The target is a DUF2383 domain-containing protein from Hahella.

Target sequence: MMTKSETNSLRDLVKVLNDGIDFYTEAKDKVKSNAVRLVFERMSAIREGAVGRLQPYIVFEKGEKETGHTLGGILREQYAKILASIKDNSEHVYIEQLEEVEDKTLEKIRDAIEEVKAPGVQATLQDIYPTLKRCHDEMSRLQRTTA

Starting minibinder sequence: MSEAEIRRRIEATSRRIMFLIRRVQRYKDKLLAAQNAADPDQGVIGRYKAIIAALGREIIHLLRILQSLADQLKAVQ

A model of the two together, with the target as the first chain:
């Protein structure tokens, strides 16, 4: 049983996860490197898995899944598409912007871990966190090496 | 307009958009915190919502400018 505040924190995390799912899925078809495409596919799949573990708690409290996105994420994806269309290294544009989405994702799961008291949900967040941390660190490395 | 001037405007517009996206994200975080406060202040909540809306409109405006600059750059290459 979550409070309204706890439920909203979880929904905000899921919205940022959804931002990344959509963005990775779109970006993978725009990059030339097969290695980068496979990274983006894996990152999207990992986020889908995390969302799948969190949605039941939201459905229990709200009666429906969280399918929304953040305004910041929507605007960032639009920006990346335009910028990639004019930059020589369009692949790096996508990597750079997705790394920013990874930064926000870590912020939101850390916030949720701090806010959510419900023991089952807390345990799930703690279980997911190391995987999302590794995704962030991988994208941060990729950004540095493709600059 | 020269290619060099178009490229300079692209860079300036790009930097502005990135700055504003980060501000939108910061104010969304402030809004969440205000909504979750023990005694929520509806005036503060309303102000954060208004700021976010204004930033969103400015970013959309700048995205249109960036697209126009992108089209201009392609035309001179």
């Amino acid at each position: 049983m979550m409070t309204k505040s706890e439920t909203n924190s979880l929904r905000d995390l899921v919205k940022v996860l959804n931002d990344g799912i959509d963005f990775y899925t779109e970006a993978k078809d725009k990059v030339k490197s097969n290695a980068v495409r496979l990274v983006f596919e894996r990152m999207s799949a990992i986020r889908e898995g995390a969302v799948g573990r969190l949605q039941p708690y939201i459905v229990f409290e709200k009666g429906e899944k969280e399918t929304g996105h953040t305004l910041g994420g929507i605007l960032r994806e639009q920006y990346a598409k335009i910028l990639a269309s004019i930059k020589d290294n369009s692949e790096h544009v996508y990597i750079e912007q997705l790394e920013e989405v990874e930064d926000k994702t870590l912020e939101k799961i850390r916030d949720a871990i701090e806010e959510v008291k419900a023991p089952g949900v807390q345990a799930t967040l703690q279980d997911i966190y190391p995987t999302l941390k590794r995704c962030h660190d991988e994208m941060s490395r990729l950004q540095r090496t493709t600059a | 307009m020269s290619e060099a001037e178009i490229r300079r405007r692209i860079e300036a517009t790009s930097r502005r958009i990135m700055f504003l996206i980060r501000r939108v994200q910061r104010y969304k975080d402030k809004l969440l915190a205000a909504q979750n406060a023990a005694d929520p202040d509806q005036g503060v909540i309303g102000r954060y919502k208004a700021i976010i809306a204004a930033l969103g409109r400015e970013i959309i405006h700048l995205l249109r400018i960036l697209q126009s600059l992108a089209d201009q750059l392609k035309a001179v290459q």

Every structure and outcome below is a computed prediction rather than an experimental measurement.

## Round 1: S14I

Problem: Explain what S14I does to the binder's predicted binding.

Solution: It impairs predicted binding, so the starting design remains the parent sequence. S14, in the binder's first helix, lies against target Y79 and hydrogen-bonds to it. With isoleucine, no reliable binding pose emerges. The branched side chain may need more room than Y79 allows.

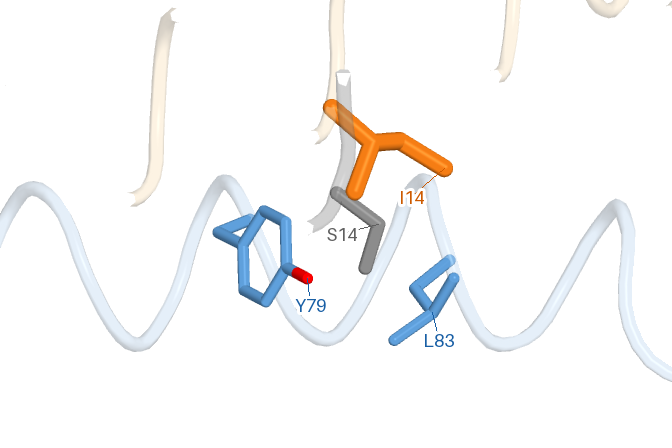
S14I is shown near target Y79 and L83, with the old side chain gray, the new one orange and target residues blue. Each close-up shows one of several predicted models, with close polar atoms joined by dashes; the description keeps to bonds found in a majority of the models.

## Round 2: L63R

Problem: Comment on whether L63R favours or disfavours binding to the target.

Solution: It is predicted to disfavour binding strongly and is dropped. L63, in the binder's second helix, nestles against target Q78, Y79 and I82, whereas the arginine variant cannot be placed with confidence. A long, charged side chain probably suits this largely nonpolar patch poorly.

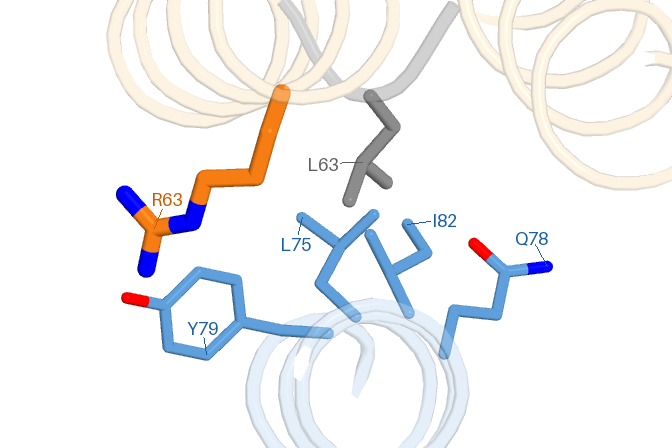
L63R is shown with target L75, Q78, Y79 and I82.

## Round 3: S14L

Problem: Does S14L leave binding unchanged?

Solution: No, predicted binding goes down sharply, and the parent sequence stays. Leucine lacks the hydroxyl with which binder S14 bonds to target Y79, and the variant's position is uncertain. As with isoleucine, added bulk seems to outweigh any benefit from a greasier side chain.

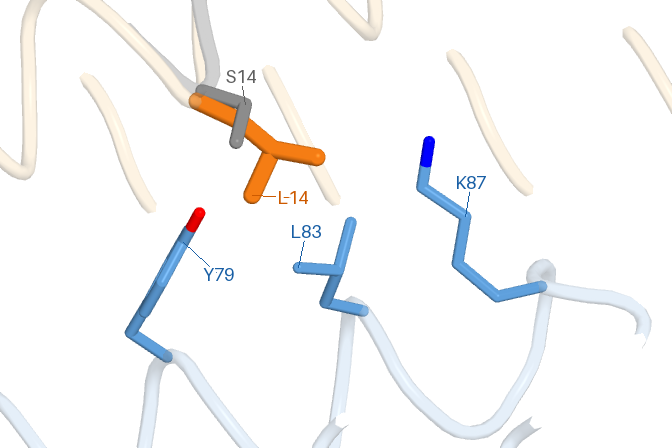
S14L, laid onto the parent's pose, is shown with target Y79, L83 and K87.

## Round 4: L32R

Problem: Does the L32R variant hold on to the target more tightly?

Solution: Seemingly not; its modelled grip stays similar, and leucine is retained. L32, in the binder's first helix, rests against target D12. Arginine forms salt bridges with target D12 and D111 but also approaches the positive target K108. Attraction and repulsion may roughly cancel.

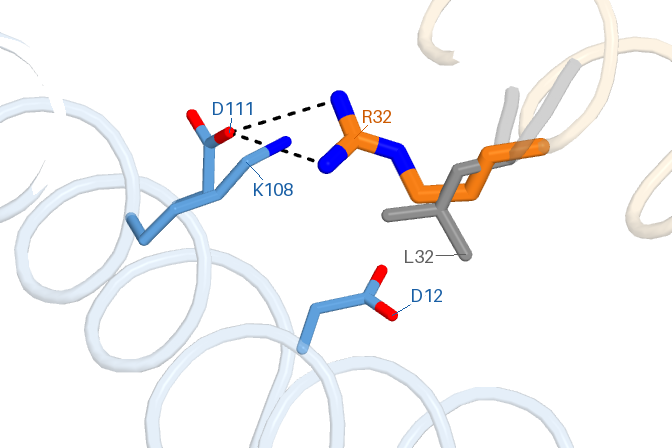
L32R is shown with target D12, K108 and D111.

## Round 5: I17L + L63E

Problem: Summarise the binding consequence of I17L + L63E.

Solution: Predicted binding is greatly reduced, and neither mutation is kept. In the parent, I17 on the first helix and L63 on the second both meet target Y79; the variant has no dependable pose. Placing a charge at 63 is a plausible cause, given L63R, but the effect of I17L cannot be separated.

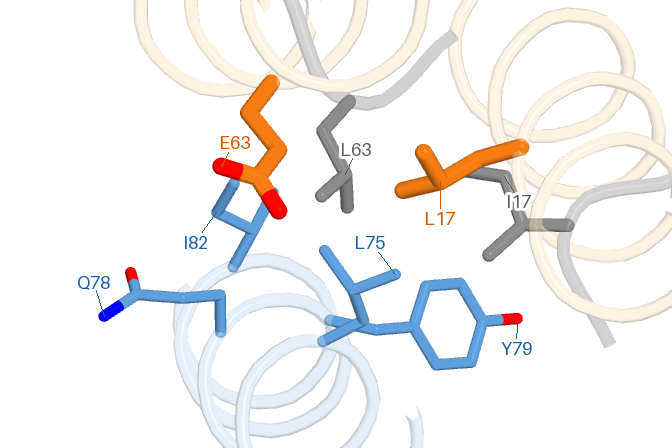
I17L + L63E is shown with target L75, Q78, Y79 and I82.

## Round 6: I21K

Problem: True or false: I21K makes the design a weaker binder.

Solution: True, it is predicted to become much weaker, so isoleucine stays. I21, in the binder's first helix, presses against target L75 and R76. With lysine, the modelled complex is unreliable. The mutation probably sacrifices nonpolar contact with L75 while bringing a positive charge near that of R76.

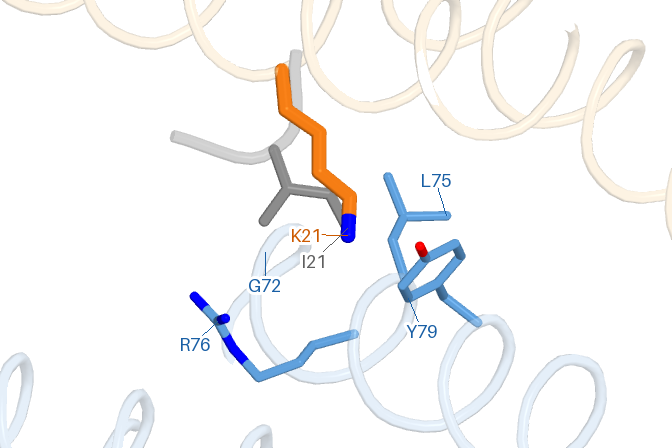
I21K is shown with target G72, L75, R76 and Y79.

## Round 7: S14N

Problem: Explain what S14N does to binding.

Solution: It severely impairs predicted binding and is discarded. Asparagine could in principle replace the hydrogen bond from binder S14 to target Y79, yet no convincing pose results. Isoleucine, leucine and asparagine are all larger than serine, which suggests that size matters more than polarity here.

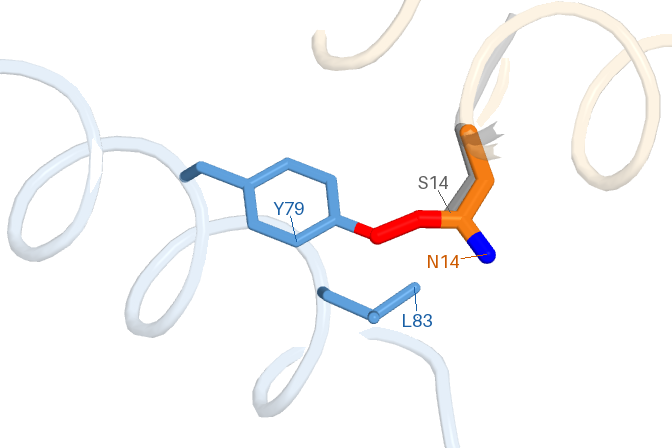
S14N is shown with target Y79 and L83.

## Round 8: S14G + L73H

Problem: Comment on whether S14G + L73H favours or disfavours binding.

Solution: It strongly favours predicted binding, and both mutations enter the parent sequence. Binder G14 gives up serine's hydrogen bond and only grazes target Y79. At position 73, in the binder's second helix, leucine and histidine alike make marginal contact with target I86. Elsewhere, binder L32 gains contact with target N8.

Glycine may let the helices settle together more easily, consistent with the poor showing of larger residues at 14. However, the mutations arrive together, so neither can take the credit alone.

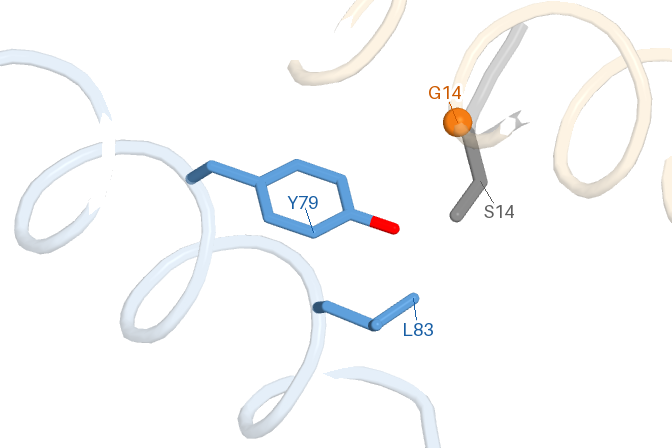
S14G is shown with target Y79 and L83.

## Round 9: L32H

Problem: Does L32H leave binding unchanged?

Solution: No, computed binding falls steeply, and leucine stays. Binder L32 now lies against target N8 and D12. Histidine exchanges that packing for a hydrogen bond to D12, while binder M18 loses contact with target Q97. Since arginine is tolerated in the earlier parent, the trouble may be histidine's rigid ring rather than polarity itself.

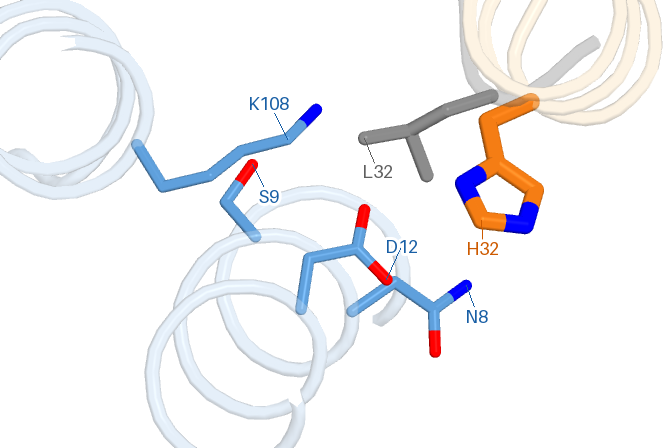
L32H is shown with target N8, S9, D12 and K108.

## Round 10: M18L + A70F

Problem: Does the M18L + A70F variant hold on to the target more tightly?

Solution: Seemingly not; its predicted grip loosens greatly, and the pair is dropped. M18, in the binder's first helix, touches target Y79 and Q97, while A70, in the second, sits against target I86. The variant cannot be positioned reliably. Leucine may lack methionine's reach, phenylalanine may crowd I86, or both may contribute.

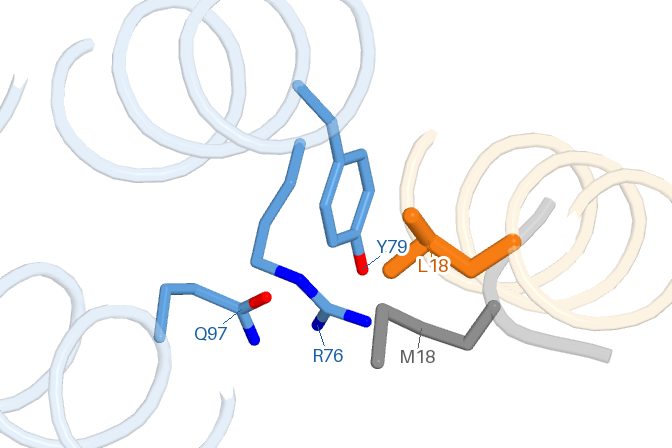
M18L is shown with target R76, Y79 and Q97.

## Round 11: I17Y

Problem: Summarise the binding consequence of I17Y.

Solution: Modelled binding is much reduced, so the parent sequence stands. Binder I17 leans on target Y79. Tyrosine keeps that contact, reaches target L75 and hydrogen-bonds to its backbone, but the binder shifts.

Binder R7 and H73 now rest on target I86. Meanwhile, binder M18 parts from target Q97, binder I21 parts from target R76, and binder R22 loses its salt bridge to target E100. Accommodating the ring appears to cost more across the interface than it gains locally.

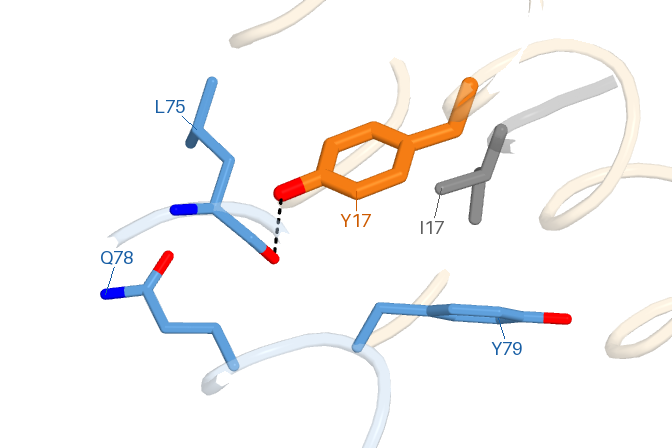
I17Y is shown with target L75, Q78 and Y79.

## Round 12: I17W

Problem: True or false: I17W makes the design a weaker binder.

Solution: True, it is expected to bind far more weakly and is not kept. The fit of binder I17 against target Y79 gives way to an uncertain pose. Together with I17Y, this suggests that the site has too little room for a large aromatic side chain.

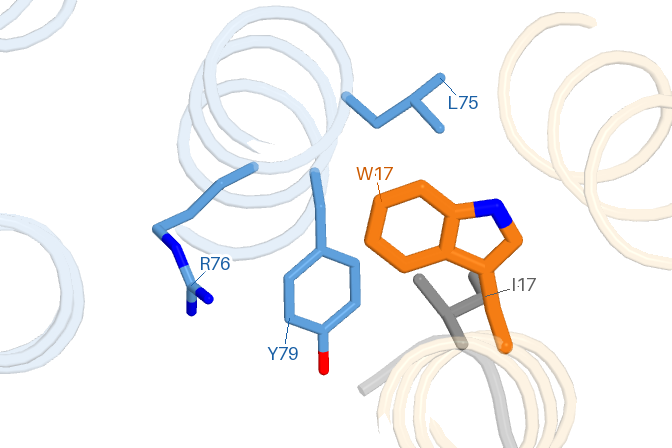
I17W is shown with target L75, R76 and Y79.

## Round 13: I10W

Problem: Explain what I10W does to binding.

Solution: It greatly impairs predicted binding, and isoleucine remains. I10, early in the binder's first helix, makes a nonpolar contact with target I86. The tryptophan variant yields no trustworthy arrangement, perhaps because its broad ring holds the helices apart.

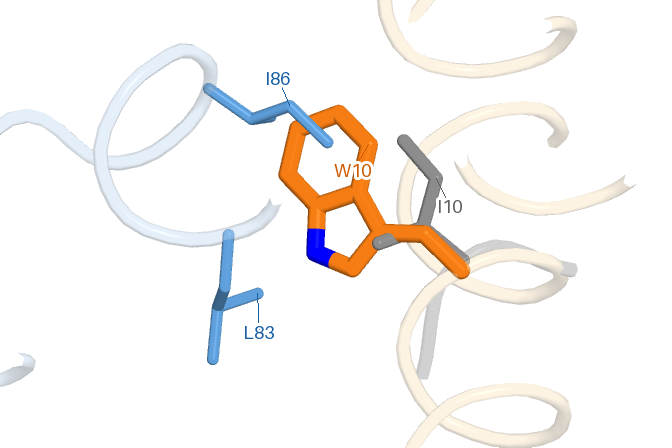
I10W is shown with target L83 and I86.

## Round 14: E11R + H73L

Problem: Comment on whether E11R + H73L favours or disfavours binding.

Solution: It strongly disfavours computed binding, so E11 and H73 stay in the parent sequence. E11, in the binder's first helix, just brushes target K87, and arginine finds no lasting partner. Binder L73 contacts target I86 more fully than histidine does, while target I82 loses binder L63 and gains binder Q67.

Reversing the charge near target K87 could be costly, as could the repacking along the binder's second helix. Because E11R accompanies it, this reversal of L73H does not establish histidine's own contribution.

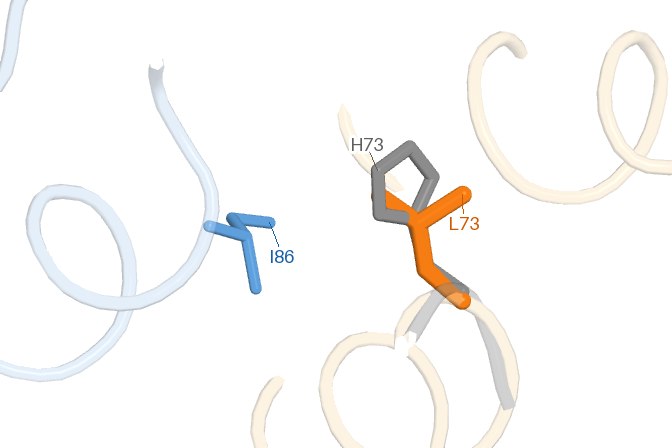
H73L is shown with target I86.

## Round 15: I59T

Problem: Does I59T leave binding unchanged?

Solution: No, predicted binding goes up substantially, and T59 joins the parent sequence. This position in the binder's second helix rests against target L75 both before and after, so the contacts do not explain the gain. Threonine is branched like isoleucine but smaller and more polar, and it may simply fit more comfortably.

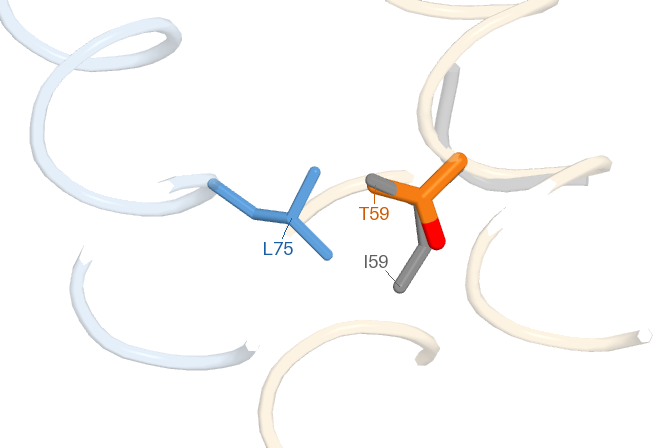
I59T is shown with target L75.

## Round 16: V24I + K74S

Problem: Does the V24I + K74S variant hold on to the target more tightly?

Solution: Seemingly not; its modelled grip is far looser, and neither mutation is carried forward. At position 24 in the binder's first helix, valine and isoleucine both touch target L71. In the second helix, K74 lies along target S85, whereas serine makes no sustained contact.

Binder D29 also moves away from the like-charged target D12, which should help if anything. Crowding at 24 or lost reach at 74 could explain the decline, but this round cannot distinguish them.

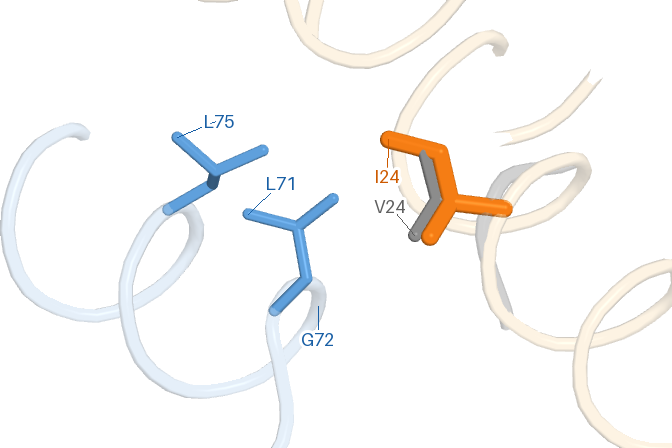
V24I is shown with target L71, G72 and L75.

## Round 17: K28E

Problem: Summarise the binding consequence of K28E.

Solution: Predicted binding is enhanced, and E28 enters the parent sequence. K28, in the binder's first helix, forms a salt bridge with target D12. Glutamate instead lies against target L71 and hydrogen-bonds to the backbone of target L71 and G72. Binder N36 also switches from a side-chain to a backbone hydrogen bond with target S5.

Target L71 and G72 begin a helix, where free backbone NH groups typically welcome a carboxylate. Capping this helix end plausibly outweighs the lost salt bridge.

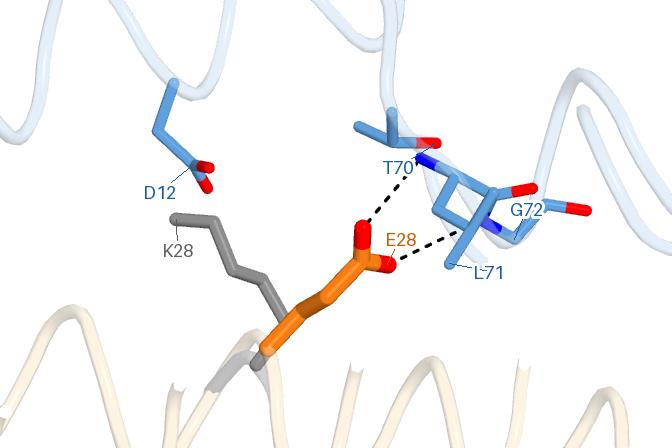
K28E is shown with target D12, T70, L71 and G72.

## What the predictions favour

The best design overall carries S14G + K28E + I59T + L73H. It has a confidently modelled interface and is predicted to bind far better than the start.

Final sequence: MSEAEIRRRIEATGRRIMFLIRRVQRYEDKLLAAQNAADPDQGVIGRYKAIIAALGRETIHLLRILQSLADQHKAVQ

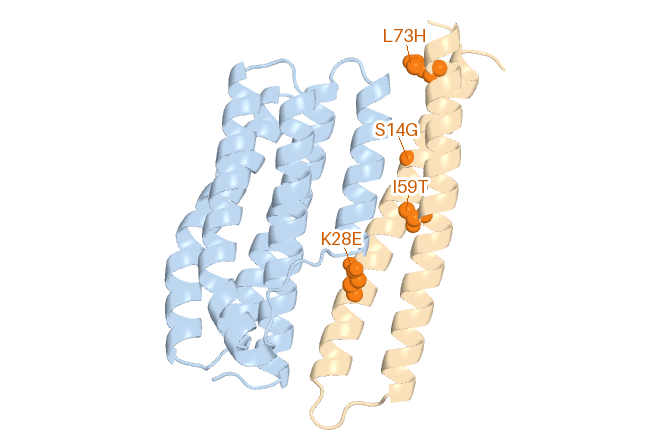
The whole final complex is shown with the target pale blue, the binder pale orange and side chains that differ from the start as orange spheres.

The predictions favour a mostly nonpolar face against the target helix bearing L71, L75, Y79, I82 and I86. The binder supplies I10, I17, M18, I21 and V24 from its first helix, and L63, L66 and A70 from its second. Within this face, the best design has glycine at 14 and histidine at 73, which are favoured as a pair, and a small threonine at 59.

Around that core, the favoured design makes well-placed polar contacts. Binder E28 meets the backbone of target L71 and G72, binder Q25 bonds to target R76, and binder D29 pairs with target K104 and K108. At one end, binder L32 covers target N8 and D12, and binder N36 bonds to target S5, N8 and S9. At the other, binder K74 reaches target S85 and I86. Binder positions 25, 29, 36 and 66 are never varied, so their roles rest on modelled contacts alone.

The predictions argue against side chains larger than serine at binder position 14, large aromatics at 10 and 17, lysine at 21, charge at 63 and histidine at 32. M18L + A70F, E11R + H73L and V24I + K74S are disfavoured as pairs. New hydrogen bonds or salt bridges are not enough in themselves: this target appears to reward them only when the surrounding close packing survives.